Designing a minibinder against a GrpB domain

An aspartate sits in a loop of the target, wedged between a proline and a phenylalanine, with a lysine and an arginine close by. A binder approaching this spot has to handle negative charge, positive charge and greasy surface all at once. The target is a Paenibacillus GrpB domain, a predicted nucleotidyltransferase of the UPF0157 family.

Target sequence: MEQVIVSEYNPEWKKQYEDERVKISEALQDILMTIEHIGSTSVPGLGAKPIIDMMVGVMDLDQVGQEQIDRLMKIGYEYVHKPDFPERKFFRKGKWRAGTHHLHIYEMSGAQWRNNMLFRNYLRNHADTLAQYYQLKKELEARHKHDRVQYTAGKETFIQEVINKATEEFGAGR

The starting binder, 66 residues long: QEEEDDEELSEEYLKKFLAAYRELRSRGASIDDIIEAIKQLAGGNPDIFRFLYNVLQDFISENDTF

Structure prediction before any mutation:
Amino acid sequence: MEQVIVSEYNPEWKKQYEDERVKISEALQDILMTIEHIGSTSVPGLGAKPIIDMMVGVMDLDQVGQEQIDRLMKIGYEYVHKPDFPERKFFRKGKWRAGTHHLHIYEMSGAQWRNNMLFRNYLRNHADTLAQYYQLKKELEARHKHDRVQYTAGKETFIQEVINKATEEFGAGR
Amino acid sequence: QEEEDDEELSEEYLKKFLAAYRELRSRGASIDDIIEAIKQLAGGNPDIFRFLYNVLQDFISENDTF
């Protein structure tokens, strides 16, 4: 029932990430190897769904136990069990009048971590690709206003091509 | 009685789909491949197809970070 929405880039997204970065780093300091702003809101100039995606890297997902879940709850991040996605622990904040934040906890050695970094970094460095992606998302938003499956399916080839290009560019040791 | 049977049937389809979905994801399958799996599980039943398609919408609603 929720609509697919793609908004123009909002410069406040960086601050919305930074405010949460500090809190999450403190709450997870015992297991956190690093934290990154990811997804389209992490790419200046890229229009996006106005949800701040963040990822925390850990050595082992089993380090995210009840103690870590409780600490995240205290700063507003609710644990959401996702049996469809066992490679990730997922938390969300901000369902109330403010922008929504999604926290993804991945193992640093996994493909999810690597691909999110590759995608973000490529778009940050390739303005023509950024513009193509924004136009694609706007077209898919218009075509699939109420169908997240088809919206997401429509992006898959583009995303894979970007990851492939990013792998060649950055995976060559850079 | 009939509602209980429908709920049990839905749970069986959900269980089968979750297993198929996780396997397909682990192989890097496309969303189109997953939709095809839904079609196969539904066996031509439009109510089951709609049910599993809505489950897929829930699965991907908070997984897309790109």

Every structure here is computed, and every verdict on binding comes from a prediction about the interface rather than a measurement.

At the start, the binder's first helix lies against that aspartate, the target's Asp84. Its second and third helices meet the target helix carrying Val149 and Thr152, and a short tail reaches the target's Phe119 and Ile159. Each round makes its changes to the best design so far.

Round 1 makes Ile31Thr, Ile60Leu and Asn63Asp, and predicted binding stays about the same. Thr31 gives up packing against the target's Thr152 but adds a hydrogen bond to Glu156, while Leu60 keeps isoleucine's partners. Asp63 forms salt bridges with the target's Lys82 and Arg88, though it sits near the like-charged Asp84. Gains and losses may cancel, and the starting design stays.

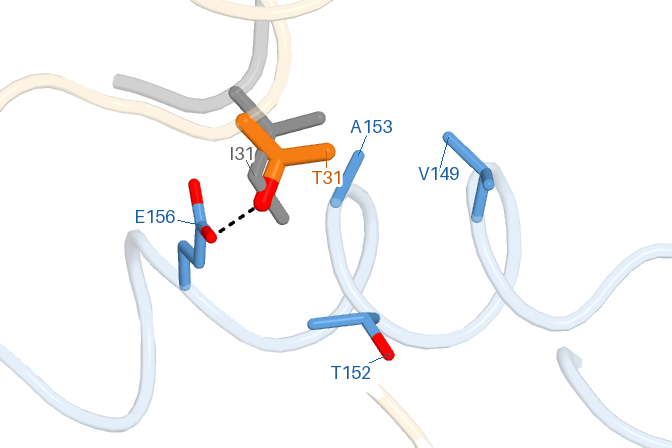
Ile31Thr near Ala153 and Glu156, with the old side chain gray, the new one orange and the target's residues blue. Each close-up shows one of several predicted models, with close polar atoms joined by dashes; the text follows the consensus of the predictions, so the two can differ.

Round 2 tries Leu18Ala, Phe59Leu and Phe66Ile, and predicted binding is far weaker. The smaller residues at 18 and 59 largely let go of the target's Asp84. Ile66 touches the target's Tyr133 but misses Phe119, Ile159 and Ile163, the hydrophobic patch where the ring lay. Either loss could be responsible.

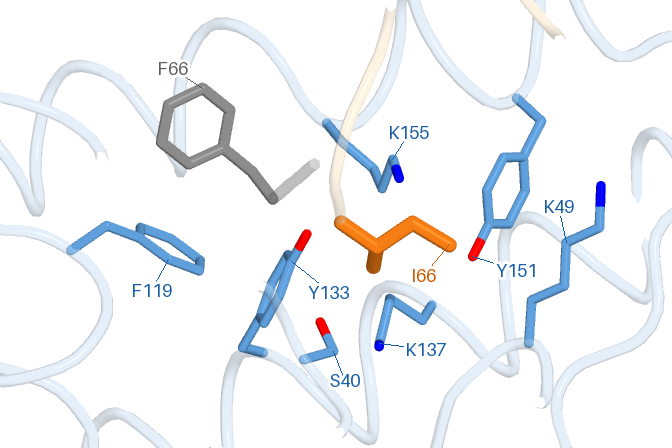
Phe66Ile with the target's Phe119, Tyr133 and Lys155.

With Leu18Asp, Gln57Trp and Asp58Ser, round 3 gives much weaker predicted binding. No reliable arrangement of the complex emerges, so explanations are guesses. Asp18 would put a negative charge beside the target's Asp84, and tryptophan may be too bulky where glutamine hydrogen-bonded to the backbone of the target's Arg148.

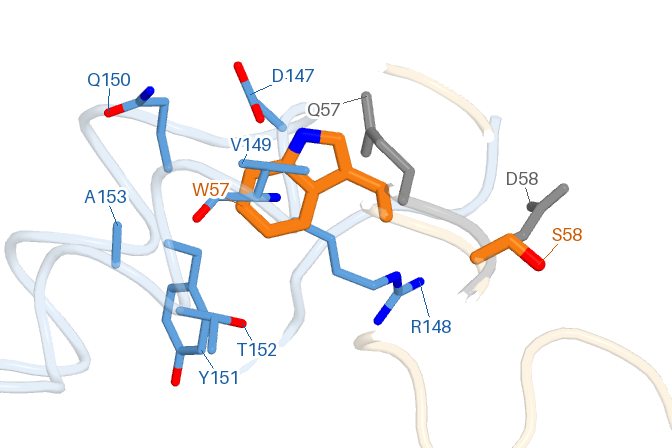
Gln57Trp and Asp58Ser laid onto the earlier pose, near the target's Arg148 and Val149.

Round 4 combines Ile31Thr, Ile60Leu and Thr65Val, leaving predicted binding essentially level. The first two behave as in round 1. Valine, lacking threonine's hydroxyl, loses the hydrogen bond to the target's Asn116, but stays against Ile38 and His104 and adds Asp53. The changes appear tolerated, though none is kept.

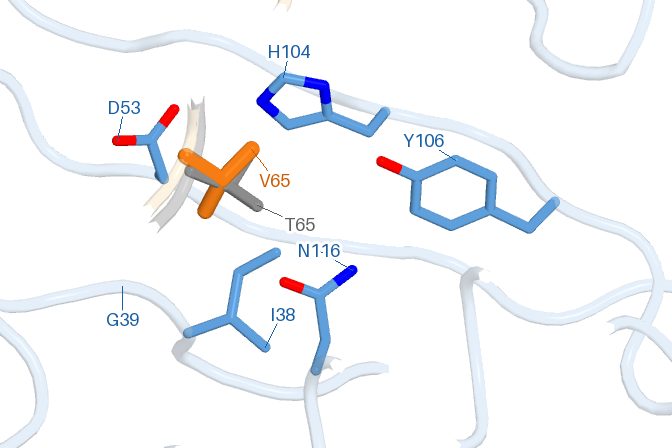
Thr65Val among the target's Ile38, Asp53, His104 and Asn116.

In round 5, Leu18His, Arg25Phe and Phe66Val weaken predicted binding sharply. His18 hydrogen-bonds to the target's Asp84, but Phe25 cannot reproduce arginine's bond to that residue's backbone or its salt bridge with Glu87. Val66 still reaches the target's Phe119 and Ile159 while losing Asn115, Asn116 and Ile163. New backbone hydrogen bonds along the tail apparently do not compensate.

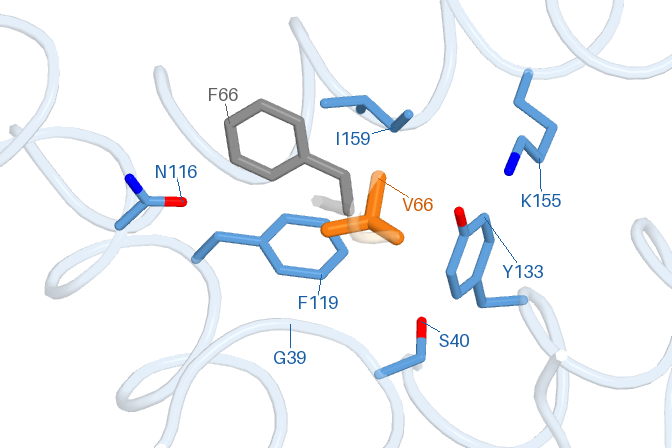
Phe66Val with the target's Asn116, Phe119 and Ile159.

Round 6 brings Leu18Gly, Phe59Lys and Ile60Trp, and predicted binding is far weaker. Lys59 gains a salt bridge with the target's Asp84, and Trp60 trades the target's Arg148 for Glu156. Glycine, however, removes most of the packing at 18 and tends to loosen helices. That may be why the binder's Arg22 and Arg25 lose some of their contacts with the target loop.

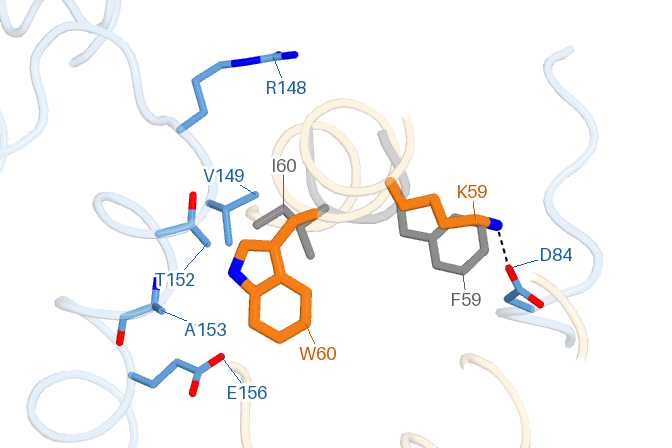
Ile60Trp and Phe59Lys with the target's Asp84, Val149 and Thr152.

Arg22Ala, Ile31Thr and Thr65Val make up round 7, where predicted binding falls steeply. The latter two were tolerated in round 4, so suspicion rests on Ala22. It loses arginine's hydrogen bond to the backbone of the target's Pro83 and its packing against Asp84, and the binder's Leu18 leaves the same loop.

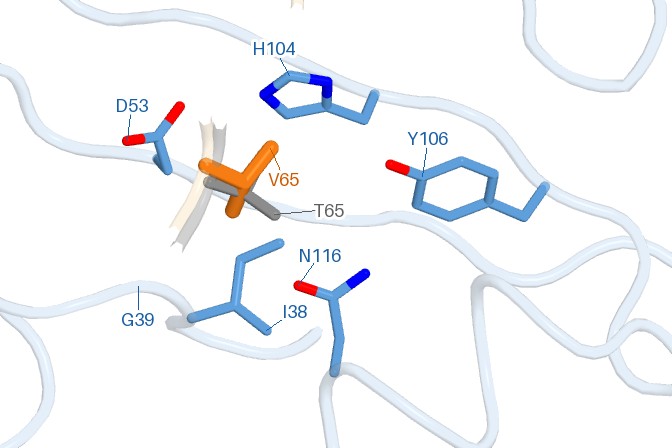
Thr65Val beside the target's Ile38, Asp53 and His104.

Round 8 makes Gln57Ser, Ile60Leu and Asn63Asp, and predicted binding is stronger. Asp63 again replaces neutral hydrogen bonding with salt bridges to the target's Lys82 and Arg88, and Leu60 preserves the packing. Ser57 only grazes the target's Arg148 and Val149, giving up glutamine's hydrogen bond. This design differs from round 1 only in having Ser57 and retaining Ile31, and the contacts do not settle which matters. All three changes carry forward.

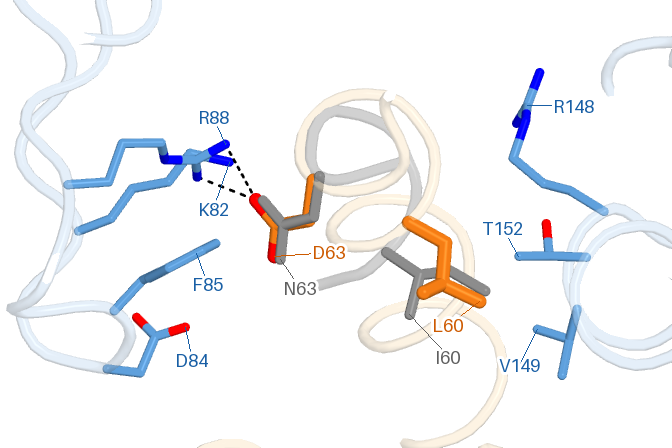
Asn63Asp and Ile60Leu with the target's Lys82, Arg88, Val149 and Thr152.

Round 9 tries Tyr21Ile, Arg25Leu and Phe59Glu, and predicted binding is much weaker than for the best design so far. Ile21 loses the target's Asp84, and Leu25 cannot make arginine's polar contacts. The binder shifts, with Glu59 pairing with the target's Arg92, which suggests that the original residues help hold it in position.

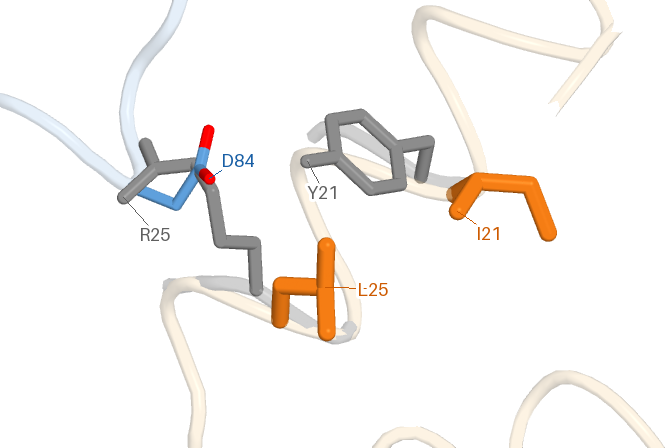
Arg25Leu and Tyr21Ile near the target's Asp84, with the old binder laid onto the new pose.

In round 10, Leu60Gln, Glu62Gln and Asp64Asn greatly weaken predicted binding. Turning the acids into amides removes salt bridges from position 62 to the target's Lys82 and Arg92, and from 64 to its Lys155. Lost charge is a plausible cause, although Gln60 also puts a polar group against the target's hydrophobic Val149.

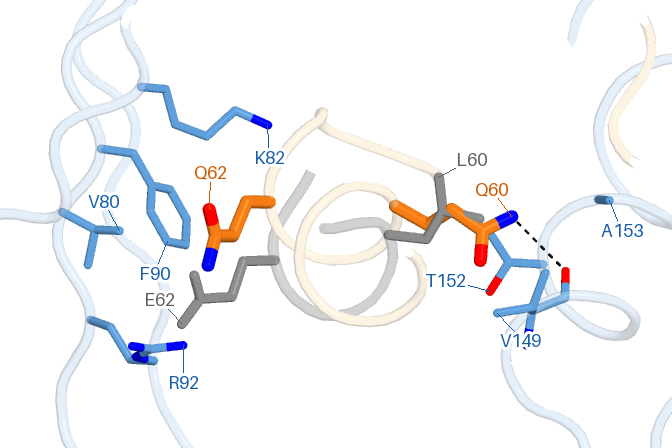
Glu62Gln and Leu60Gln with the target's Lys82, Arg92 and Val149.

Round 11 introduces Ser26Pro, Asp58Phe and Phe59Tyr, and predicted binding comes out far weaker. In the best design so far, Asp58 pairs with the target's Arg97, and phenylalanine exchanges that for packing against Trp96. Tyr59 still rests on the target's Asp84. The missing salt bridge may matter, as may proline's tendency to disrupt a helix.

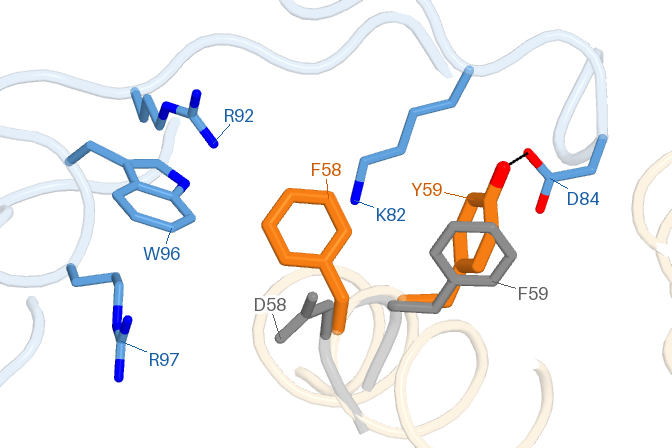
Asp58Phe and Phe59Tyr near the target's Asp84, Trp96 and Arg97.

With Phe59Ile, Ser61Tyr and Thr65Val, round 12 gives stronger predicted binding. Where serine touched only the target's Arg148, Tyr61 also lies against its Lys49, Trp96 and Arg97, and makes a backbone hydrogen bond to that lysine. An aromatic ring suits both tryptophan and the long carbon stems of basic side chains. Ile59 makes little contact and Val65 packs as in round 4, so tyrosine is the likeliest contributor, though it is never tested alone. All three changes are kept.

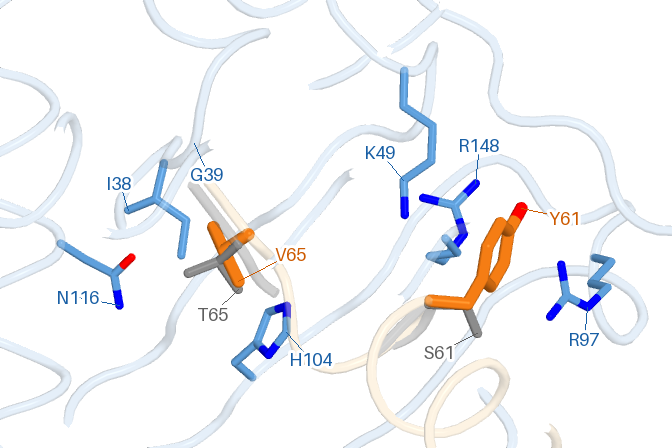
Thr65Val and Ser61Tyr with the target's Ile38, Lys49, Arg97, His104 and Arg148.

Round 13 makes Glu3Pro, Ala19Lys and Ser26Lys, and predicted binding hardly moves. Positions 3 and 19 have no lasting contact before or after, and 26 merely brushes the target's Glu87 either way. The best design so far is unchanged.

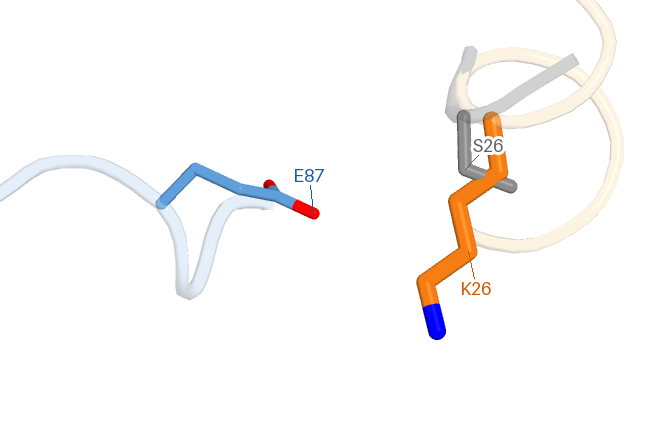
Ser26Lys beside the target's Glu87.

Ser57Asn, Asp58Ala and Phe66Ala follow in round 14, with far weaker predicted binding. The binder cannot be placed with confidence. The alanines would presumably remove both the salt bridge to the target's Arg97 and the ring lying against its Phe119 and Ile159.

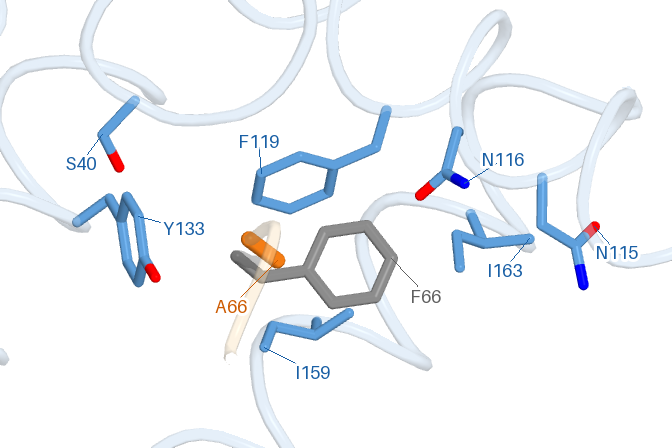
Phe66Ala with the target's Phe119, Tyr133 and Ile159.

Round 15 tries Asp58Leu, Asp63Glu and Phe66Met, and predicted binding drops a long way. There is no trustworthy pose to interpret. Leu58 cannot pair with the target's Arg97, and the milder-looking changes may also cost something, since glutamate reaches farther than aspartate and methionine lacks a flat, rigid ring.

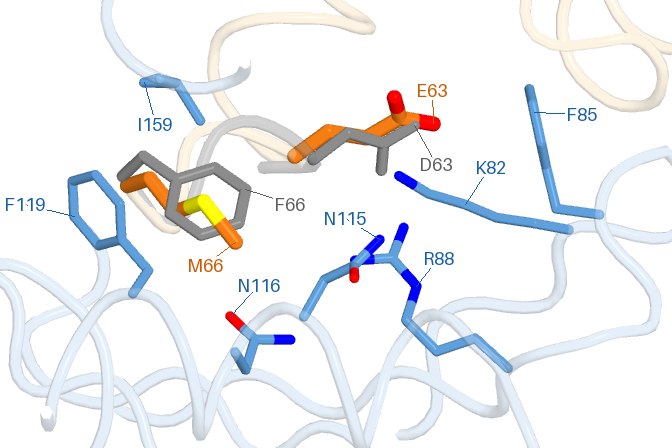
Phe66Met and Asp63Glu with the target's Lys82, Arg88, Phe119 and Ile159.

In round 16, Ile31Glu, Asp58Glu and Asp64Tyr leave predicted binding much weaker. The binder's position is too uncertain to give contacts. Glu58 keeps its charge, but Glu31 would face the target's like-charged Glu156, and Tyr64 would forfeit the salt bridge to its Lys155.

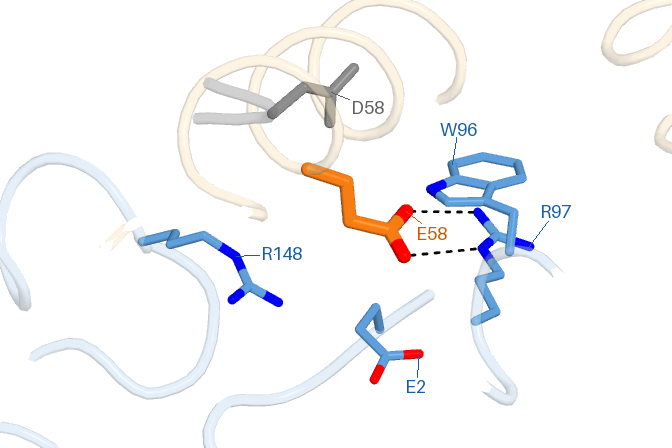
Asp58Glu near the target's Trp96 and Arg97.

Round 17 makes Arg22Tyr, Ile59Phe and Phe66Leu, and predicted binding is far weaker. Tyr22 keeps the target's Asp84 but loses Pro86, and the binder's Arg25 loses its polar links to that loop. The restored Phe59 finds no stable partner. Leu66 still meets the target's Phe119 and Ile159 but drops Asn116 and the backbone bond to Lys155, so the fault could lie in the first helix or the tail.

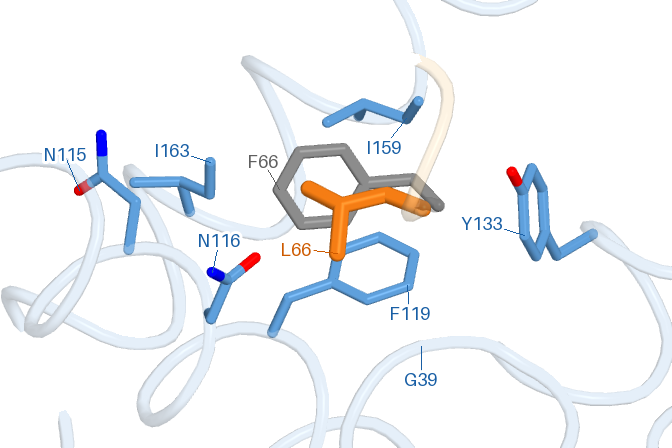
Phe66Leu with the target's Asn116, Phe119 and Ile159.

The best design overall comes from round 12. It carries Gln57Ser, Phe59Ile, Ile60Leu, Ser61Tyr, Asn63Asp and Thr65Val, has a confidently modelled interface, and is predicted to bind more strongly than the start.

Final sequence: QEEEDDEELSEEYLKKFLAAYRELRSRGASIDDIIEAIKQLAGGNPDIFRFLYNVLSDILYEDDVF

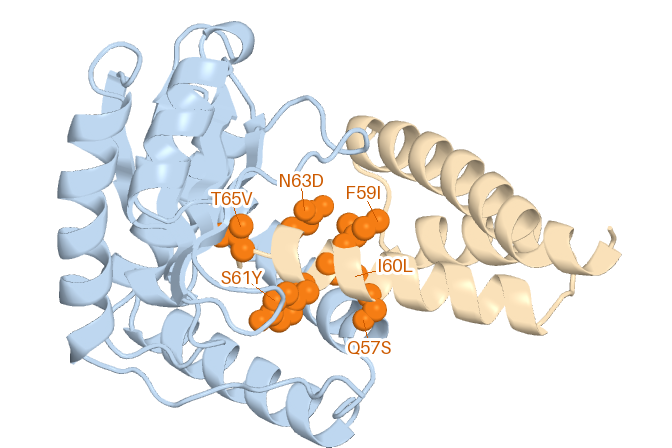
The final complex, with the target pale blue, the binder pale orange and side chains that differ from the start as orange spheres.

Because changes always came in groups, the lessons for single positions are inferences. The predictions favor acidic binder residues facing the target's basic ones: Asp58 with Arg97, Glu62 with Lys82 and Arg92, Asp63 with Lys82 and Arg88, and Asp64 with Lys155. They favor aliphatic side chains at binder positions 31, 35, 56 and 60 over the target helix bearing Val149 and Thr152, though threonine seems tolerated at 31. On the binder's first helix, Leu18, Tyr21, Arg22 and Arg25 cover the target's Asp84 loop, and every variant altering any of them fares much worse.

The predictions also favor aromatic rings in the binder at Tyr61, beside the target's Trp96 and Arg97, and at Phe66, against its Phe119 and Ile159. No variant replacing Phe66 holds up, even with another hydrophobic residue. What they suggest avoiding is removing that ring, neutralizing the acids, trimming the first helix's contacts, or adding negative charge near the target's Asp84 or Glu156 at the expense of packing.